Engineer: The target is a fungal endoribonuclease L-PSP, or possibly one domain of it. Its sequence is: MPFSAAVKSNGMVYLSGNIGMDPKTNELVGGDIKDRTRMIMTIITNVLKDSGSDIQNIIKCNVFLTDMKDFAAMNEAYLEFFPDPKQKPARTCVQVAGLPLETDVEIECTAHL

The starting design is a 92-residue minibinder: SDEEEDEAEFRRRSGVLAQELREAIMFFRMFLEKNRGNDSEEAREIREALLRVARRVIREAEELLEEFPEIQNEDTERLRALIAQLREVMRQ

In silico complex, binder last:
Amino acid sequence: MPFSAAVKSNGMVYLSGNIGMDPKTNELVGGDIKDRTRMIMTIITNVLKDSGSDIQNIIKCNVFLTDMKDFAAMNEAYLEFFPDPKQKPARTCVQVAGLPLETDVEIECTAHL
Amino acid sequence: SDEEEDEAEFRRRSGVLAQELREAIMFFRMFLEKNRGNDSEEAREIREALLRVARRVIREAEELLEEFPEIQNEDTERLRALIAQLREVMRQ
């Protein structure tokens, strides 16, 4: 439900965190952390478009990793979605004790309409 | 004014890059602490990936400084200090 994953208020769109669940299978995308990061960013883009926004309107991302050894791999996949470095949002990336379904990455973002 | 718009754009972009520089410094330092004496192929691959991250964010920060050469303030000093710190970490 794309609209249930986003809340609009005062010209902003607040998205729930995403862990790279394939919407067709309801399972985490297999492969490595880059594959999951790409699925997450694709889901975020689709939710934003359904909300009347788009990826270029993102102003902040929060990235949660379970292992900091994965930072560089995550970062490479993440940056595929921001090809213009002048348009990158603010970002916080931290390590957490665990994530749902024992996945390795979760991303949430905030965008303007 | 055009000067006010340039300073606002610079401040926004420098803030993003400063945070990315801090992230790269932190992750690289954590890698070095956890992998002292580790010569495995896995450790070498992670180090090379961290170096790619570091080189990219340094290039972007330096390009921002070159794009706005007339801006000289606390943000420019912070970026230069963070670039220097990351370069030092990369040499370890």

Where does it sit on the target?

Analyst: Its first two helices cover a site made of the target's helical residues M68, K69, F71, A72, N75, E76 and L79, strand residues including R91 and C93, and a loop from P85 to P89. The surface is largely nonpolar around M68, F71 and A72, while K86 and K88 make the loop positively charged. All structures and outcomes here are computed predictions, not laboratory measurements. Each mutant is built on the best design so far, the incumbent, and compared with it.

Engineer: Binder E23, in helix 1, forms a salt bridge with target R91 and a hydrogen bond to the backbone of C93. What's the verdict on E23D?

Analyst: Unfavourable, with weaker predicted binding, so the incumbent stays. The mutant has no reliable placement on the target. Aspartate keeps the charge but is one carbon shorter, so it may fall short of partners that this design depends on.

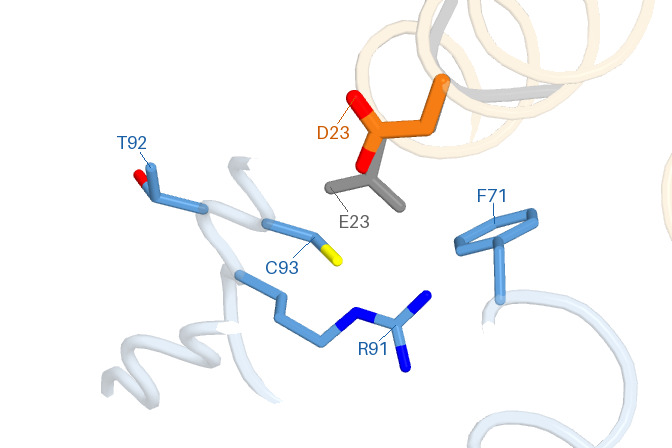
E23D beside target F71, R91, T92 and C93, with the old side chain gray, the new one orange and target residues blue. Throughout, dashed lines are the polar contacts of just the one model drawn; the description keeps to bonds found in a majority of the models.

Engineer: Binder L50, in helix 2, rests against target A72. Should I prioritize L50R when choosing which binders to make?

Analyst: No, deprioritize it; predicted binding falls sharply, and no dependable complex emerges. Arginine probably brings too much length and charge to a snug, nonpolar contact.

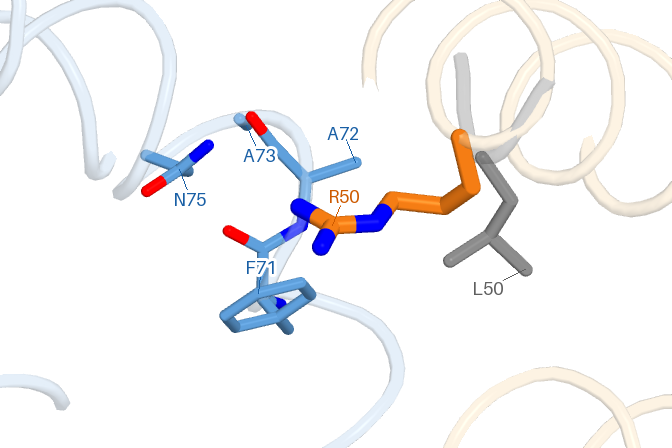
L50R laid onto the earlier design's pose, with target F71, A72, A73 and N75.

Engineer: In binder helix 1, E23 engages target R91 and C93, while M30 lies against M68. Is the mutant with E23Y and M30S predicted to be a stronger binder?

Analyst: No, it's modelled as a far weaker one, with its position uncertain. Tyrosine cannot keep the salt bridge, and serine offers M68 little nonpolar surface. Either change could be responsible, or both.

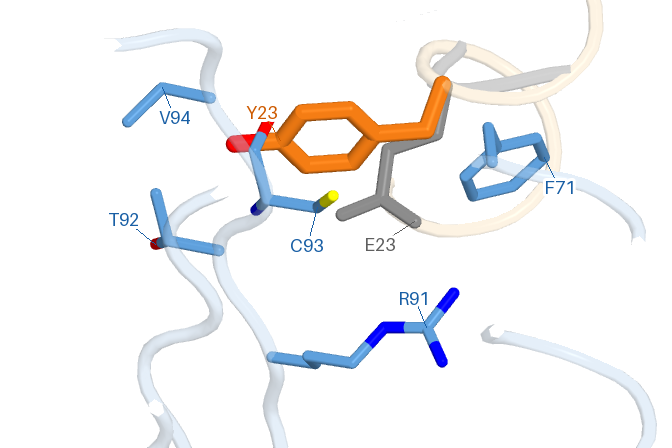
E23Y laid onto the earlier design's pose, with target F71, R91, T92, C93 and V94.

Engineer: Binder F27, in helix 1, nestles among target M68, F71 and C93. Is F27M expected to be affinity-enhancing or affinity-reducing?

Analyst: Expected to be strongly reducing. The prediction finds no convincing bound arrangement. Methionine is also hydrophobic, but a flexible chain probably cannot fill this patch as a broad, rigid ring does.

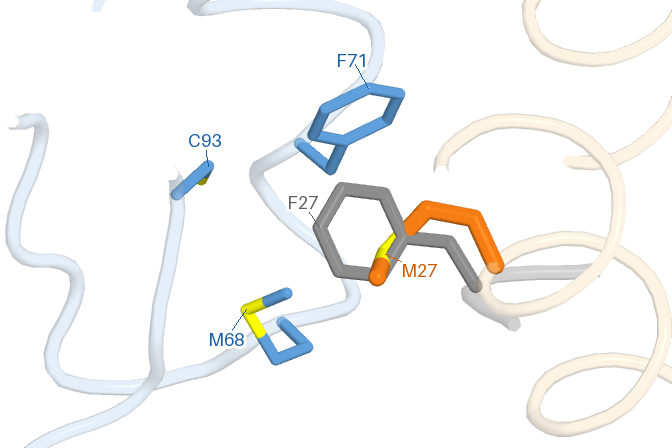
F27M with target M68, F71 and C93.

Engineer: Back to binder L50 and its contact with target A72. Does L50M weaken predicted binding?

Analyst: No, modelled binding looks about the same, and the incumbent keeps leucine. The methionine only grazes target M68, K69 and A72. Elsewhere, binder E23 gains packing with target C93, binder F27 with V94, and binder K34 with M68. Those gains may offset a looser fit at position 50.

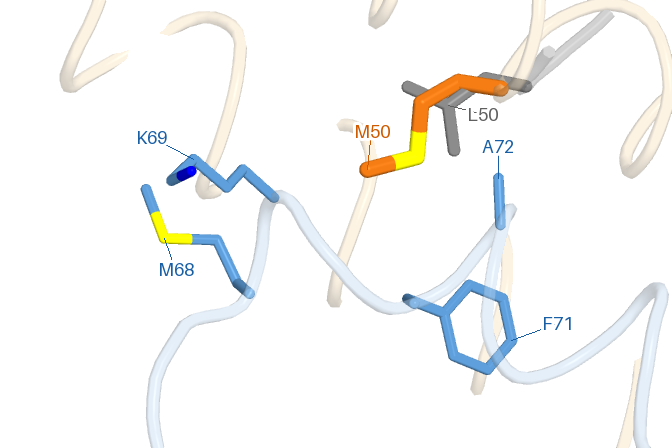
L50M with target M68, K69, F71 and A72.

Engineer: Binder E60, in helix 2, leans on target P85 and forms a salt bridge with K88. What's the verdict on E60I?

Analyst: Unfavourable, with much weaker predicted binding and no trustworthy pose. Isoleucine could in principle sit against a proline, but it cannot pair with lysine, so the lost charge is a likely cause.

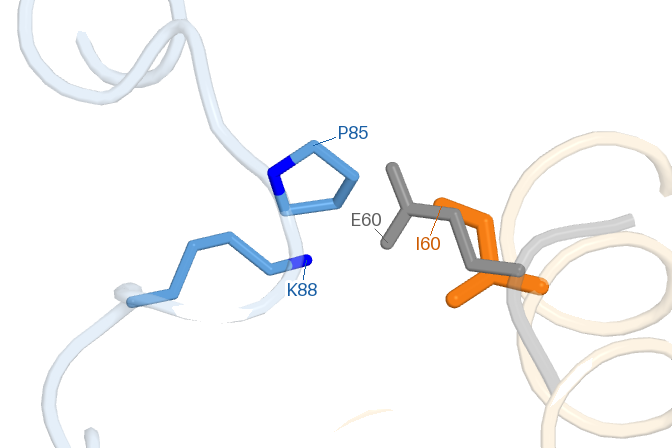
E60I with target P85 and K88.

Engineer: Binder M26, in helix 1, just brushes target M68 and C93, and binder V53, in helix 2, contacts F71 and A72. Should I prioritize M26W with V53A?

Analyst: No, deprioritize the pair; computed binding drops steeply. The new contacts cannot be read with confidence. Tryptophan may crowd the interface, and alanine may leave a gap over target F71 and A72, but their effects cannot be separated.

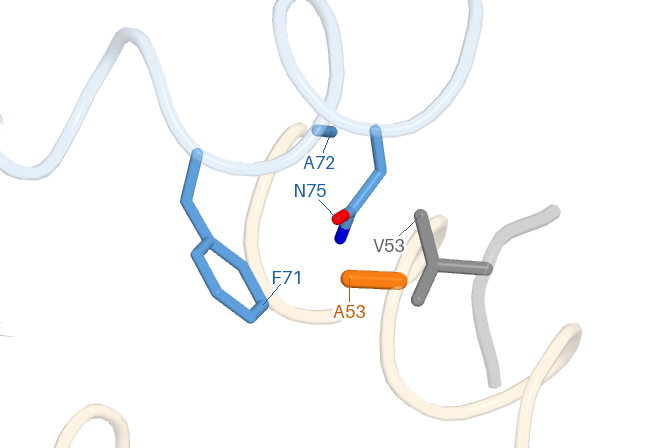
V53A with target F71, A72 and N75.

Engineer: Binder E20, in helix 1, makes a salt bridge to target K88, and binder R56, in helix 2, lies against L79. Is the mutant with E20V and R56D a stronger binder in the predictions?

Analyst: No, it's predicted to be far weaker, without a settled position on the target. Valine gives up the charge pairing, while aspartate lacks arginine's long stem for reaching L79. Either loss might account for the result.

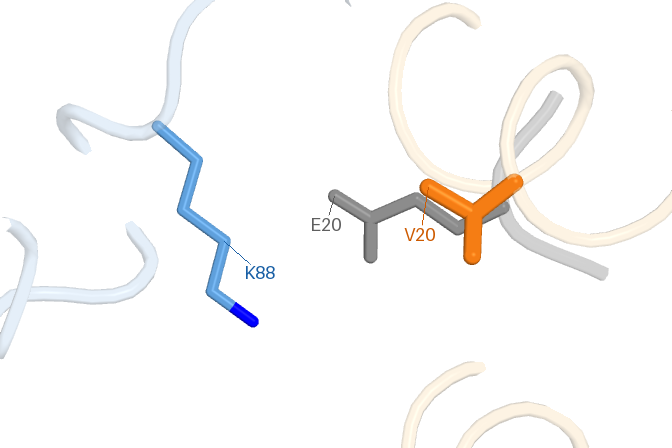
E20V with target K88.

Engineer: Binder E67, in helix 2, forms a salt bridge with target K86. Is E67K expected to enhance or reduce affinity?

Analyst: Expected to reduce it. The bound geometry becomes uncertain. Reversing the charge presumably turns an attraction to the target's lysine-bearing loop into a repulsion.

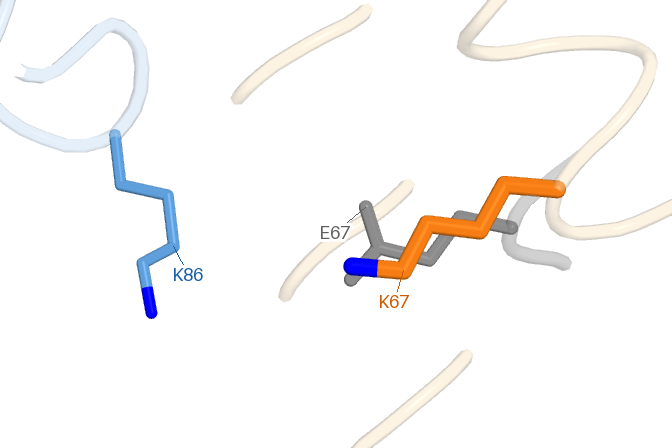
E67K with target K86.

Engineer: Binder M30 sits against target M68. Does M30A weaken modelled binding?

Analyst: No, it's predicted to strengthen it, and this mutant becomes the incumbent. A30 still touches target M68, and binder F27 now also reaches target L65. A smaller nonpolar side chain may let helix 1 settle more comfortably, helping the ring one turn away.

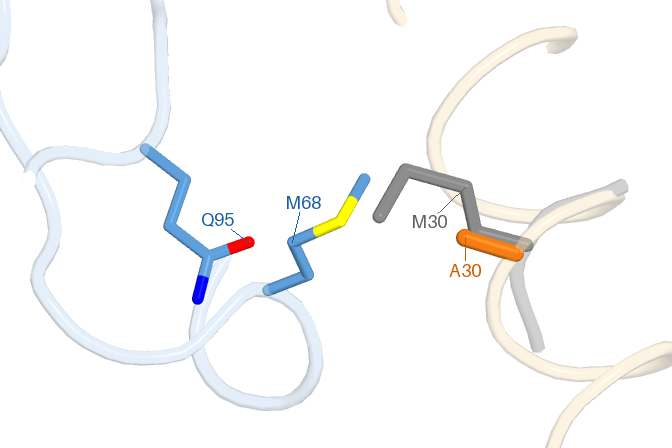
M30A with target M68 and Q95.

Engineer: With A30 in place, binder F27 contacts target L65, M68, F71 and C93. What's the verdict on F27M here?

Analyst: Unfavourable, with far weaker computed binding and again no credible placement. The same result with either residue at position 30 suggests that this patch needs the ring's shape as well as its hydrophobicity.

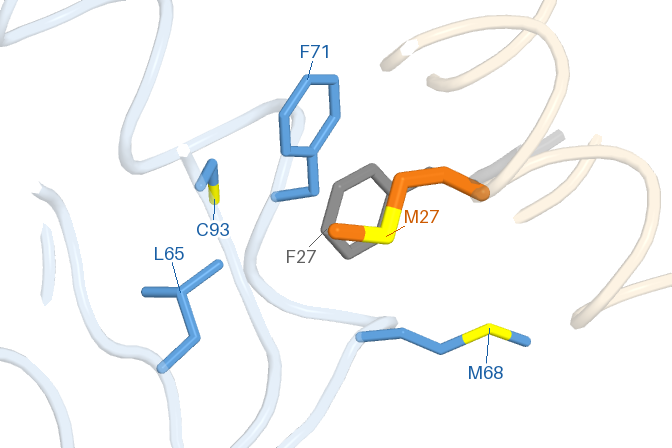
F27M with target L65, M68, F71 and C93.

Engineer: Binder R13, in helix 1, lies against target K86, bringing their positive charges close together. Should I prioritize R13E?

Analyst: No, deprioritize it; predicted binding falls a long way, leaving no well-defined complex. Charge alone would suggest a gain, so the contacts don't readily explain this. Arginine's packing may matter more than the repulsion, or glutamate may unsettle a helix whose beginning is already very acidic.

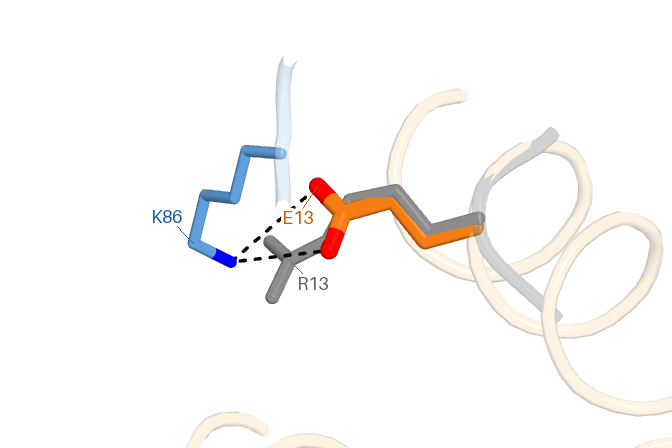
R13E with target K86.

Engineer: In the incumbent, binder E23 touches target F71, pairs with R91 and hydrogen-bonds to the C93 backbone. Is the E23H mutant predicted to bind more strongly?

Analyst: No, it's expected to bind far more weakly, and its pose is unreliable. Histidine is bulkier and mostly uncharged, so it is probably a poor substitute for an acid beside R91.

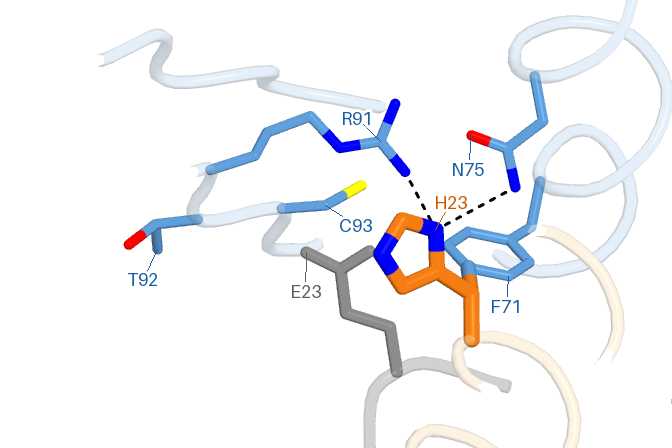
E23H with target F71, N75, R91, T92 and C93.

Engineer: Binder L50 still rests on target A72. Is L50I expected to be affinity-enhancing or affinity-reducing?

Analyst: Expected to be greatly reducing, with no clear docking position. Isoleucine is the same size as leucine but branches right next to the backbone, which may spoil the fit or strain the helix. The tolerated methionine, like leucine, has no branch there.

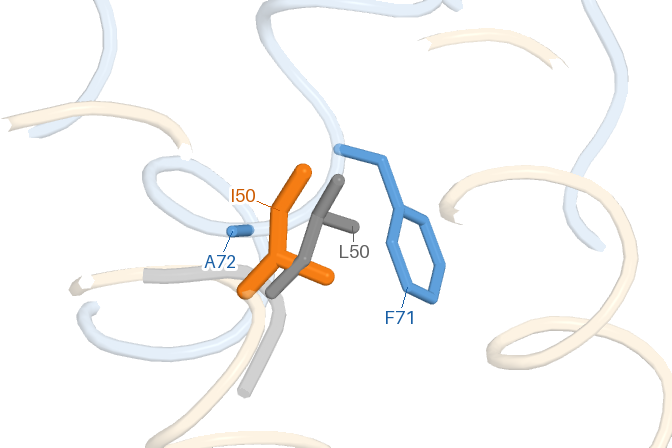
L50I with target F71 and A72.

Engineer: In binder helix 1, M26 only skims target M68 and C93, and F31 has no consistent contact with the target. Do M26K and F31W together weaken predicted binding?

Analyst: No, the pair is predicted to strengthen it, and both changes join M30A in the incumbent. K26 hydrogen-bonds to the backbone of target C93, W31 lies against target K69, and binder F27 gains contact with target V94. Lysine can donate a hydrogen bond where methionine cannot, and tryptophan offers a larger face to the target lysine's carbon chain. Both plausibly help, but neither can be credited alone.

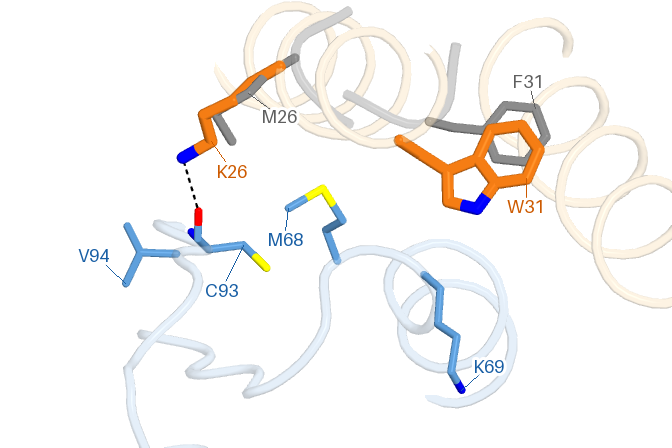
M26K and F31W with target M68, K69, C93 and V94.

Engineer: Binder E23 now sits against target F71 and C93, keeping its salt bridge to R91 and its hydrogen bond to the C93 backbone. What's the verdict on E23D here?

Analyst: Favourable: predicted binding improves, and the incumbent takes D23. It retains only the contact with target F71, so the contacts don't explain the gain. Possibly, with binder K26 now holding the C93 backbone, glutamate's reach is unnecessary and a shorter acid fits better. The same change hurt the starting design, so its effect depends on the surrounding residues.

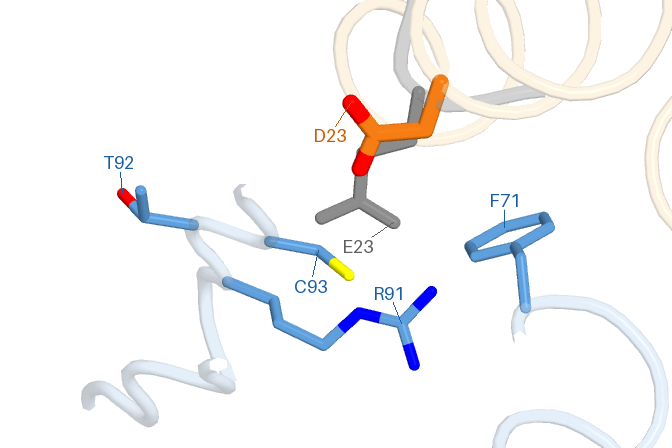
E23D with target F71, R91, T92 and C93.

Engineer: Binder V89, in helix 3, makes no lasting contact with the target. Should I prioritize V89A?

Analyst: No, deprioritize it; modelled binding falls. A89 doesn't engage the target either, so any effect is probably indirect. The smaller side chain may loosen the binder's own packing behind the interface helices.

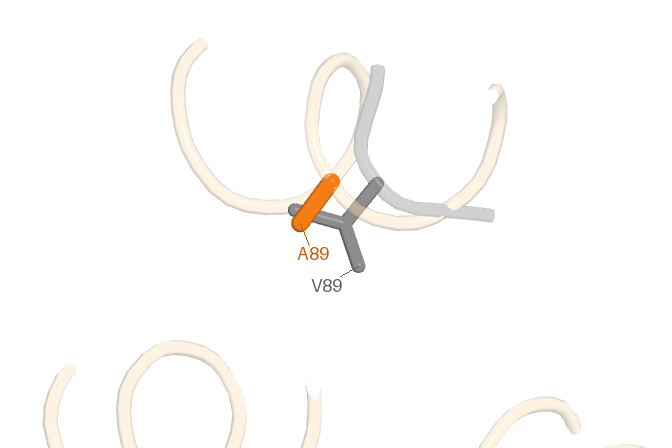
V89A, with no target residue close enough to be drawn.

Engineer: Binder A24, in helix 1, lightly touches target F71, while binder E60 meets P85 and pairs with K88. Is the mutant with A24K and E60M predicted to be a stronger binder?

Analyst: No, it's computed to be much weaker, and it cannot be placed with confidence. Lysine may crowd the area by F71, and methionine removes the acid facing K88. That fits the E60I result, though this pair doesn't isolate either change.

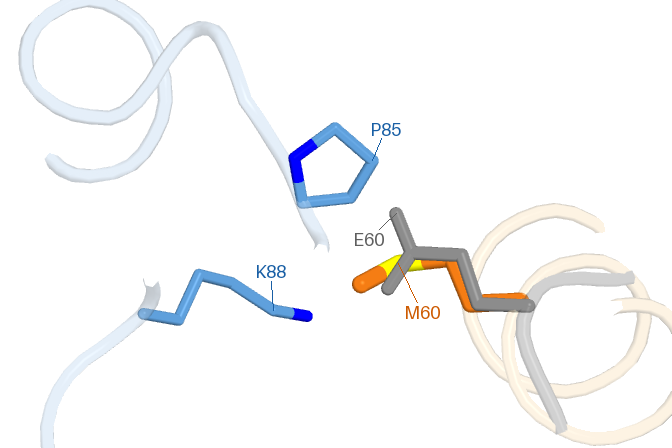
E60M laid onto the earlier design's pose, with target P85 and K88.

Engineer: Which design comes out best overall?

Analyst: The one carrying E23D, M26K, M30A and F31W. It is predicted to bind far better than the start, and its interface is modelled with confidence. Its sequence is: SDEEEDEAEFRRRSGVLAQELRDAIKFFRAWLEKNRGNDSEEAREIREALLRVARRVIREAEELLEEFPEIQNEDTERLRALIAQLREVMRQ

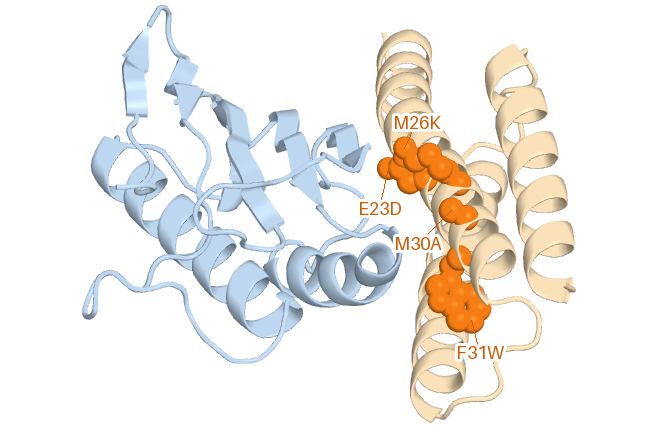
The whole final complex, with the target pale blue, the binder pale orange and the side chains that differ from the start as orange spheres.

Engineer: So what does this target want from a binder?

Analyst: The predictions favour a closely fitted nonpolar centre. Binder F27 supplies an aromatic ring against target L65, M68, F71 and C93, with a small alanine at 30 beside target M68. Binder L50 and V53 cover target A72, and methionine is tolerated at 50. Binder K26 and W31 are favoured as a pair, reaching the target's C93 backbone and K69. Binder position 23 does best with an acid: glutamate in the starting design, aspartate once K26, A30 and W31 are present.

Around that centre, they favour binder acids at 60 and 67, facing target K88 and K86, and keeping binder R13 despite its like charge with K86. Binder E20 pairs with target K88, R52 pairs with target E76, R56 covers target L79 and R12 bonds to the K86 backbone, though no mutant isolates their contributions.

The predictions argue against methionine at binder position 27, arginine or isoleucine at 50, histidine at 23, glutamate at 13, and losing the acids that face the target's loop. They also favour keeping binder V89 over trimming it to alanine, even though it lies away from the interface.